# Minibinder mutations against a Wallemia ubiquitin-like domain-containing protein

Target sequence: MAENSETNANDGKVNLKVAYSQGGSEDEIQFSVKPTTKLGKIFAAFCQRTGQDPATVRFTFNGDRLEADDTVKQHEIEDDDQIQAHVAQIGGQ

Starting binder: PLSYIYNGIIAAEVIYDDDGDWIAIIQRRRIRLRRASEEERREAERLRREAREEVRRALRILERLIREGKPEARQYYERFKRILRELA

The predicted pose of the binder on its target:
């Protein structure tokens, strides 16, 4: 397997994944974005694809809650890294 | 990993974002079943047909992006062609 260490100098796309379980199925949505892409764009695209209300979904990476104004680079999200999407009912996380 | 009756791409989209760049989106769905019944096999075939159509649309978009000089689009084009073969 290729060593995908800390080399991200080409300003190319980062292939990150957002994982989500829905009913009897599990979805994994891969986003190819620039390191400077705001996470809010990813969140909006995820919610549109999955039919989720943006207000009901929280996103985490490495245990940290992600915010819409954060960037991919700010959280050091790299190829094949996975963001967890959590559907909150009421006042959830 | 779990045994699946369906494990494949159900949506593939390329969109332009606000700053004039593009974002590729590949949605993969897995439907977990411990074993397959006749009903489950029929559902898997339906999902496979739908996934083929999504991949064909994505390939057309990726061909356009390659033509527009987006070189990273080529790697996704090759990936989607491979996935289309697997869904055949």
């Amino acid at each position: 397997m290729a060593e995908n260490s800390e080399t991200n100098a080409n300003d190319g796309k980062v292939n990150l994944k957002v994982a989500y379980s829905q009913g009897g199925s599990e979805d994994e949505i891969q986003f190819s974005v620039k390191p400077t892409t705001k996470l809010g764009k990813i969140f909006a695209a995820f919610c549109q694809r999955t039919g989720q209300d943006p207000a009901t979904v929280r996103f985490t990476f490495n245990g940290d809650r992600l915010e819409a104004d954060d960037t991919v680079k700010q959280h050091e999200i790299e190829d094949d890294d996975q963001i967890q999407a959590h559907v909150a009912q009421i006042g959830g996380q | 990993p779990l045994s699946y009756i369906y494990n494949g791409i159900i949506a593939a989209e390329v969109i332009y974002d606000d700053d004039g760049d593009w974002i590729a989106i590949i949605q993969r769905r897995r439907i977990r079943l411990r074993r397959a019944s006749e009903e489950e096999r029929r559902e898997a075939e339906r999902l496979r047909r739908e996934a083929r159509e999504e991949v064909r649309r994505a390939l057309r978009i990726l061909e356009r992006l390659i033509r527009e000089g987006k070189p990273e689009a080529r790697q996704y084009y090759e990936r989607f062609k491979r996935i289309l073969r697997e869904l055949a």

Nothing here is measured in a lab: both the structures and the effects of the mutations are computational predictions.

## W22Y, A24Q, I31H

I'd call this candidate a heavy loser for predicted binding against its parent, the best design so far, which here is the starting binder. All three positions lie on the binder's second strand, where W22 rests against target K13, A24 pairs backbones with target S32, and I31 grazes target G24 and S25. The candidate has no reliable bound model, so the damage cannot be traced to one mutation.

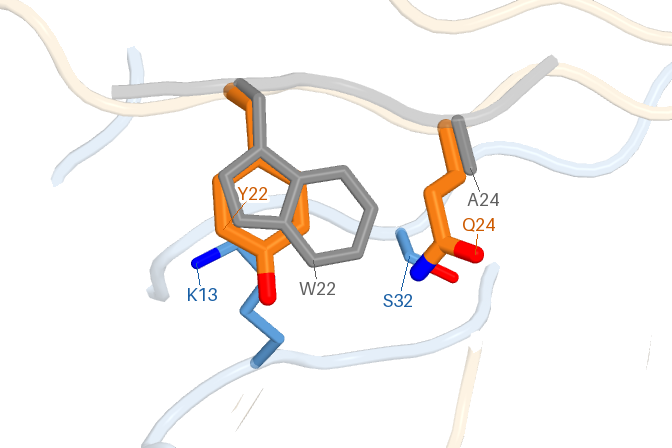
A24Q and W22Y near target K13 and S32, with old side chains gray, new ones orange and target residues blue. Each close-up shows one of several predicted models, with close polar atoms joined by dashes; a bond that most other predictions lack is treated as absent in the text.

## E13W, I25Y, Q27M

With these mutations, predicted association seems to hold. Binder I25 contacts target F31, while the larger Y25 also reaches target I29, A45 and R49, hydrogen bonding to the last. Binder W13 and M27 both lie against R49, but E13's salt bridge to it and Q27's hydrogen bond to target D27 disappear, as do salt bridges to target K41 and E26. Added packing may just offset the lost polar contacts. The parent stays.

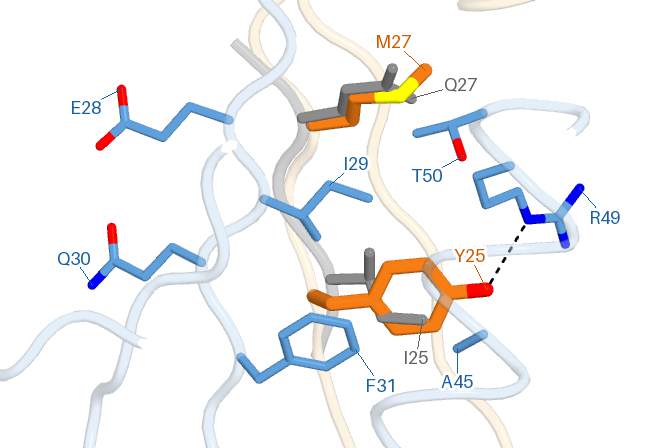
I25Y and Q27M among target residues including I29, F31, A45 and R49.

## D19N, E54S, E72D

Modelled in complex with the target, this variant is seemingly a stronger binder, and it becomes the parent. In a binder loop, N19 gives up the salt bridge to target K41, and position 54 on the first helix has no stable contact before or after. On the second helix, E72 lies against target G12 and K13 and hydrogen bonds to the K13 backbone, whereas the shorter D72 only brushes that loop. Binder Y76 now leans on K13, which may help, but these mostly lost contacts do not readily explain the gain.

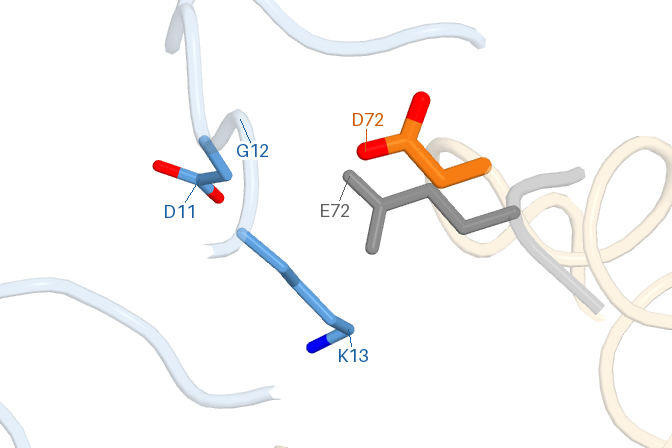
E72D beside target D11, G12 and K13.

## N7H, Y16F, I25V

For this candidate, predicted binding probably persists unchanged, and the parent is kept. Binder V25 is a methyl group smaller than isoleucine yet still meets target F31. On the first strand, position 7 remains out of contact and F16 gains a backbone hydrogen bond to target K41. Binder I23 loses its packing against K41, and Y76 its packing against target K13, so the changes may cancel.

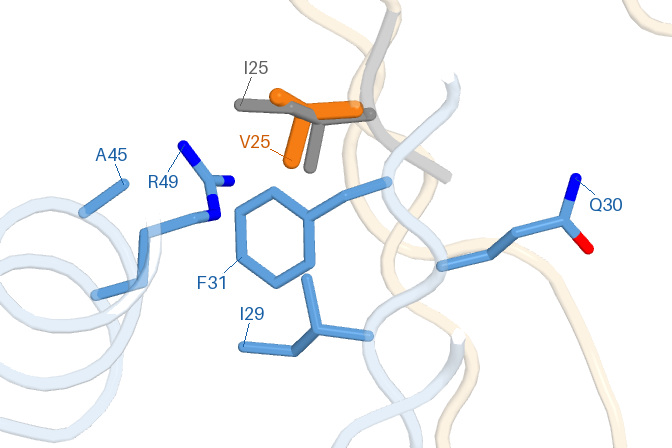
I25V with target I29, Q30, F31, A45 and R49.

## I25T, I31P, R32K

In the prediction, this combination strongly disfavors complex formation, leaving no dependable pose. Threonine has valine's shape but would bring a hydroxyl to the nonpolar ring of target F31. Binder I31 and R32 only skim the target around G24, though proline at 31 removes a backbone NH and could distort the strand. Either effect is plausible, and neither is isolated.

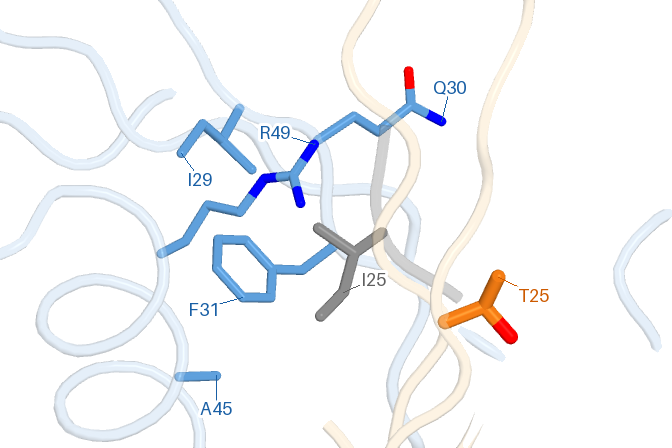
I25T with target I29, Q30, F31, A45 and R49.

## I25V, R30N, Q75K

In this variant, the predicted interaction is strengthened, making it the new parent. Binder V25 again contacts target F31. N30 keeps the backbone pairing with target E26 but drops arginine's salt bridge, and helix position 75 has no lasting contact as either residue. The I23 and Y76 packing losses seen with N7H, Y16F and I25V recur. Since that candidate is neutral, R30N or Q75K may contribute here, though the contacts do not show how.

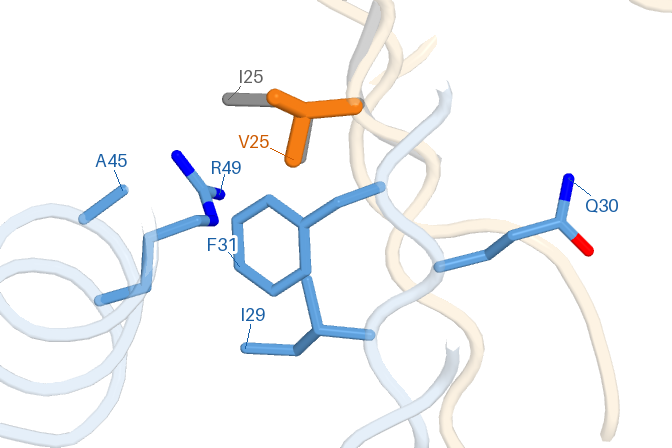
I25V facing target F31, with I29, Q30, A45 and R49 also drawn.

## I9V, A24P, Y76F

I'd call this set a winner for predicted binding, and it is carried forward. Binder P24 retains a backbone hydrogen bond with target S32, necessarily through its carbonyl, and adds packing against target K13 and S32. Binder F76 loses tyrosine's hydrogen bonds to target N15 and S32 but lies against K13 and S32. Position 9 stays clear of the target. The two rings may form a snug nonpolar patch over the lysine's hydrocarbon stem, although neither can be credited alone.

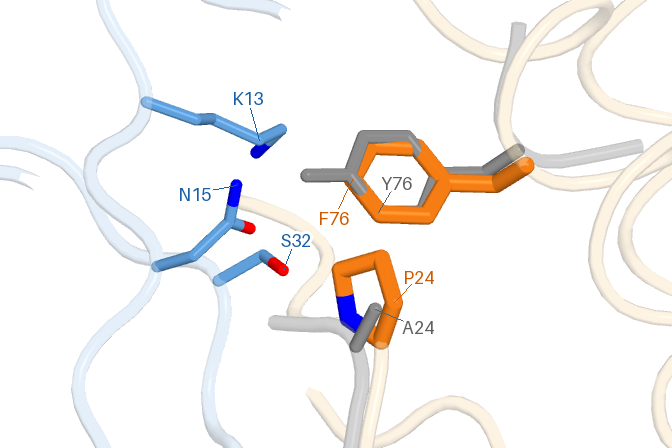
A24P and Y76F with target K13, N15 and S32.

## P24R, R28K, R29F

With these mutations, predicted association seems to deteriorate sharply, and no convincing complex forms. Binder R24 replaces the compact proline with a long positive side chain near target K13, itself positive. F29 cannot make R29's salt bridge to target D27. R28K is milder, since binder R28 pairs with target E28 through its backbone. Like A24Q, this hints that position 24 suits small residues.

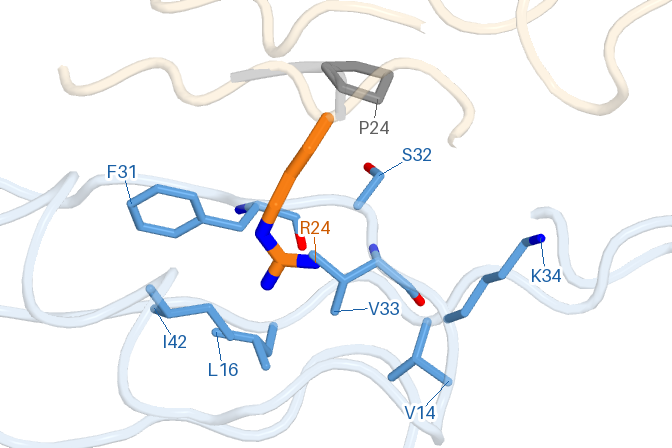
P24R laid onto the parent's pose, near target F31, S32, V33 and K34.

## I26E, R28G, F76Y

This variant is seemingly a far weaker binder, with no trustworthy modelled pose. Binder I26 and R28 pair backbones with target Q30 and E28. Glutamate and glycine can make those bonds in principle, but glutamate favors a strand less than isoleucine does, and glycine adds flexibility, so the strand may loosen. F76Y restores the hydroxyl present in earlier parents and seems a less likely cause.

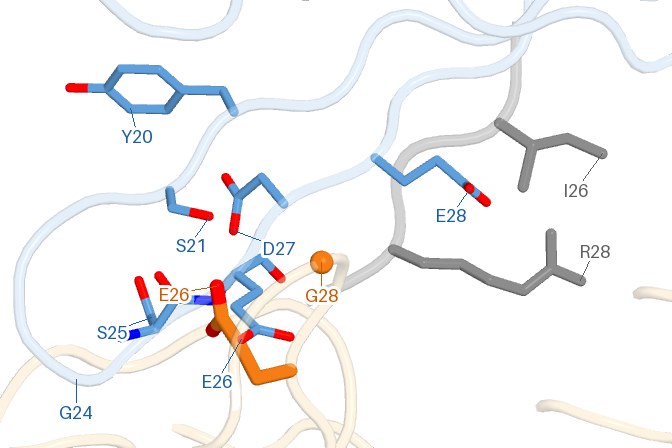
I26E and R28G laid onto the parent's pose, by target S25, E26, D27 and E28.

## D21G, V25W, D72E

For this candidate, predicted binding probably deteriorates a great deal, and the model cannot place it reliably. G21 removes the side chain that forms a salt bridge with target K34. Binder V25 sits against target F31 and R49, where tryptophan may be too bulky, although tyrosine is tolerated in an earlier background. D72E restores the starting residue and lengthens an acid that now lies near the like-charged target D11.

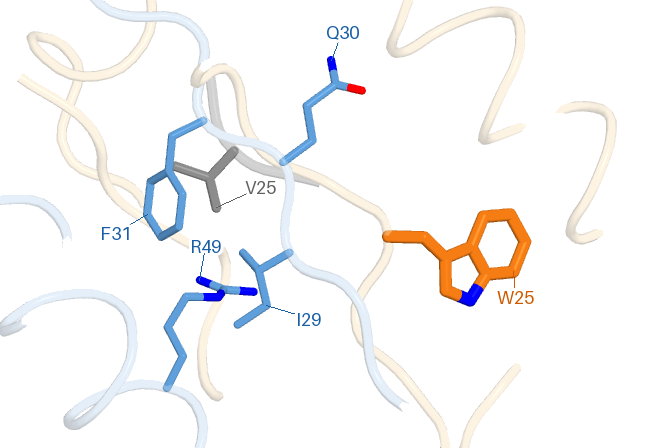
V25W laid onto the parent's pose, with target I29, Q30, F31 and R49.

## I31W, D72M, F76I

These mutations likely disfavor complex formation by a wide margin, and the predicted pose shifts. Binder W31 lies against target H86, whereas isoleucine only skims target G24 and S25. M72 and I76 hold no stable contacts, so the second helix loses its packing on target D11, K13 and S32. The new tryptophan contact apparently does not compensate.

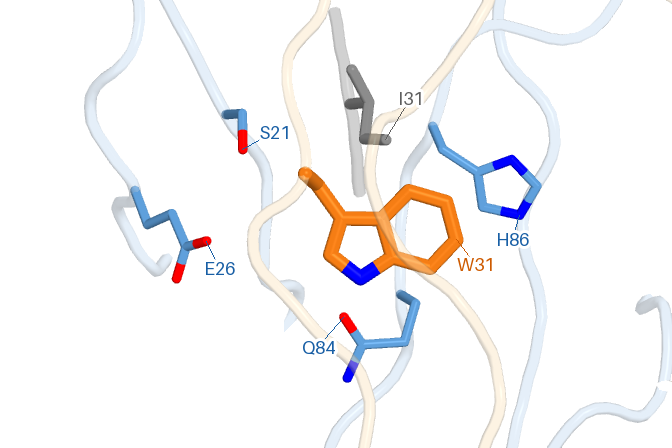
I31W with the old binder laid onto the new pose, near target S21, E26, Q84 and H86.

## A12L, I15L, I26Y

In this variant, the predicted interaction is greatly weakened, with no credible pose. Binder A12 and I15, on the first strand, only brush target R49 and A45, while I26 pairs with target Q30 by backbone. Those contacts do not explain the loss. Altered side-chain size and branching might disturb the binder's own sheet.

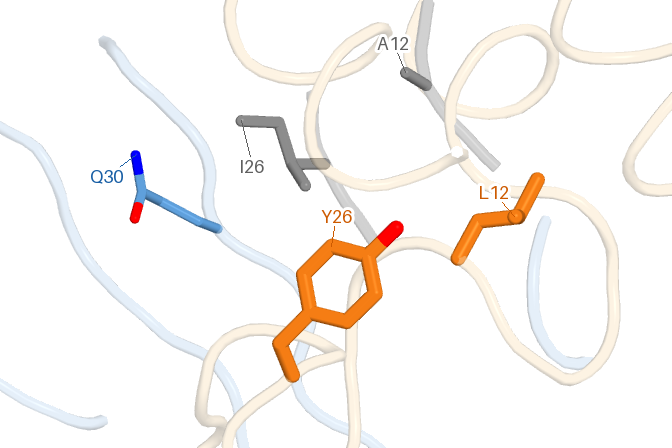
I26Y and A12L laid onto the parent's pose, with target Q30.

## D17Y, R32Q, D72S

I'd call this combination a severe loser for predicted binding, and its placement is unresolved. In the parent, binder D17 and R32 lightly touch target T37 and G24, and D72 rests on target D11. Serine should relieve the repulsion with D11, but any benefit is hidden. Removing three charges may affect the binder's fold or overall electrostatics.

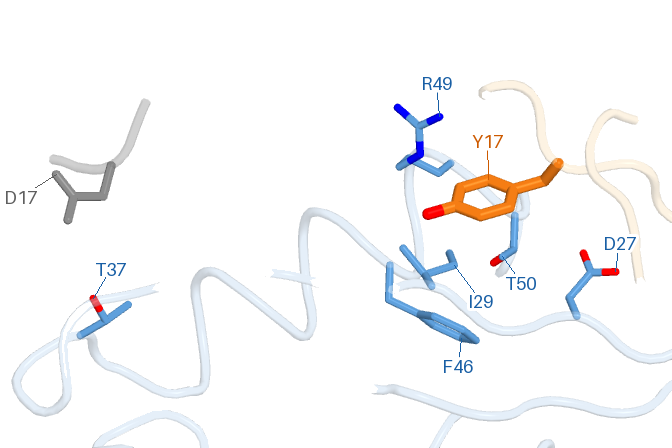
D17Y laid onto the parent's pose, with target residues including T37, F46, R49 and T50.

## A11D, I26H, I31S

With these mutations, predicted association seems to fall steeply, and no pose is reliable. Binder A11 grazes target R49, so aspartate might pair with it, but no such contact can be confirmed. H26 and S31 replace nonpolar, strand-favoring residues facing target Q30 and G24–S25. The loss may reflect a less stable binding strand.

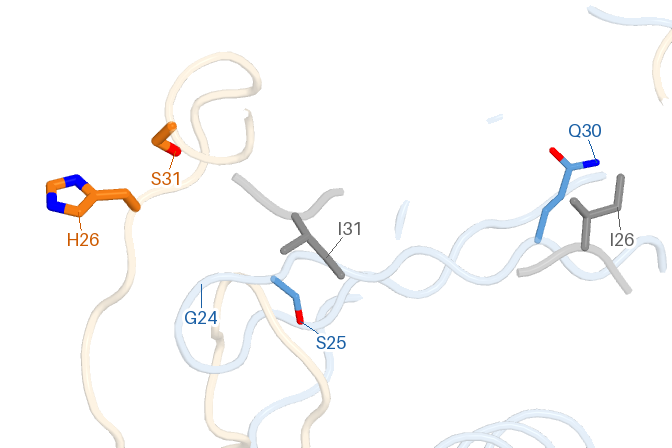
I26H and I31S laid onto the parent's pose, with target G24, S25 and Q30.

## W22N, R32Q, D72S

Modelled with the target, this variant is seemingly a much weaker binder. Binder N22 keeps the backbone hydrogen bond to target K13 and adds another hydrogen bond, but loses tryptophan's packing. S72 hydrogen bonds to target D11, and Q32 still skims target G24. The new polar contacts may be a poor exchange for the large ring. However, R32Q and D72S also accompany the D17Y loss, so W22N need not be responsible.

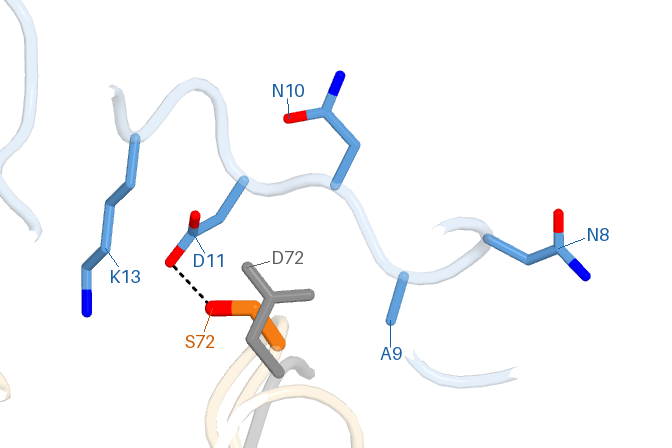
D72S beside target N8, A9, N10, D11 and K13.

## I26F, N30R, F76Y

For this candidate, predicted binding probably stays level, and the parent is retained. Binder F26 keeps the backbone pairing with target Q30 and adds packing against it. R30 regains the salt bridge to target E26, and Y76 covers target K13 and S32 as phenylalanine does. Position 26 can therefore accept a ring, and the losses involving glutamate, histidine and tyrosine may reflect their polarity or their companion mutations.

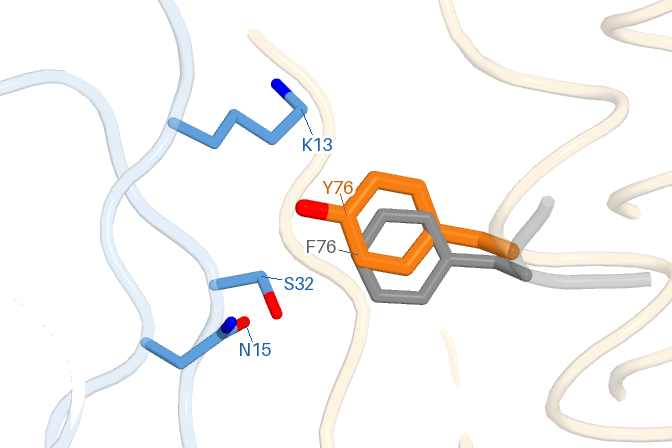
F76Y with target K13, N15 and S32.

## Overall best design

The best design carries I9V, D19N, A24P, I25V, R30N, E54S, E72D, Q75K and Y76F. It is predicted to bind far better than the starting binder, with a confidently modelled interface.

Final binder: PLSYIYNGVIAAEVIYDDNGDWIPVIQRRNIRLRRASEEERREAERLRREARESVRRALRILERLIREGKPDARKFYERFKRILRELA

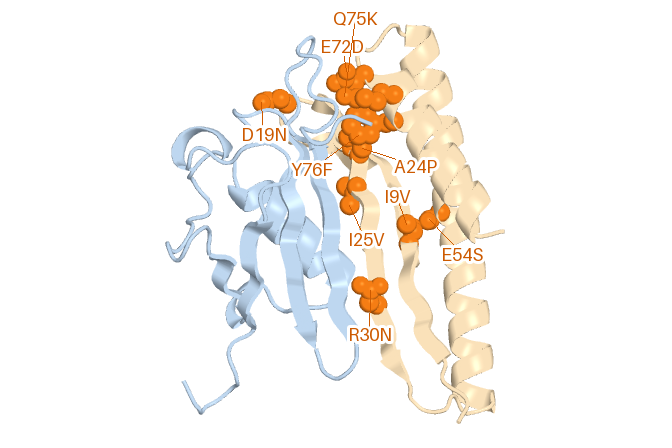
The final complex, with the target pale blue, the binder pale orange and mutated side chains as orange spheres.

## What the target wants

The predictions favor a binder strand whose positions 24, 26, 28 and 30 pair backbones with target S32, Q30, E28 and E26. Nonpolar I23 and V25 cover target F31, and position 25 also tolerates isoleucine or tyrosine. Position 26 appears to suit isoleucine or phenylalanine. Around target K13 and S32, the favored arrangement is a large ring at binder 22, compact proline at 24, and phenylalanine or tyrosine at 76.

Binder E13, D21 and R29 supply complementary charges to target R49, K34 and D27, and Q27 hydrogen bonds to D27. The starting salt bridges to target K41 and E26 appear dispensable.

The predictions argue against long side chains at binder 24, threonine or tryptophan at 25, polar residues at 26, and glycine or proline at 28 or 31 respectively. Every candidate replacing I31, R32 or D72 is also predicted to bind much worse, despite the modest contacts there. Because mutations come in groups, these preferences are inferences rather than isolated effects.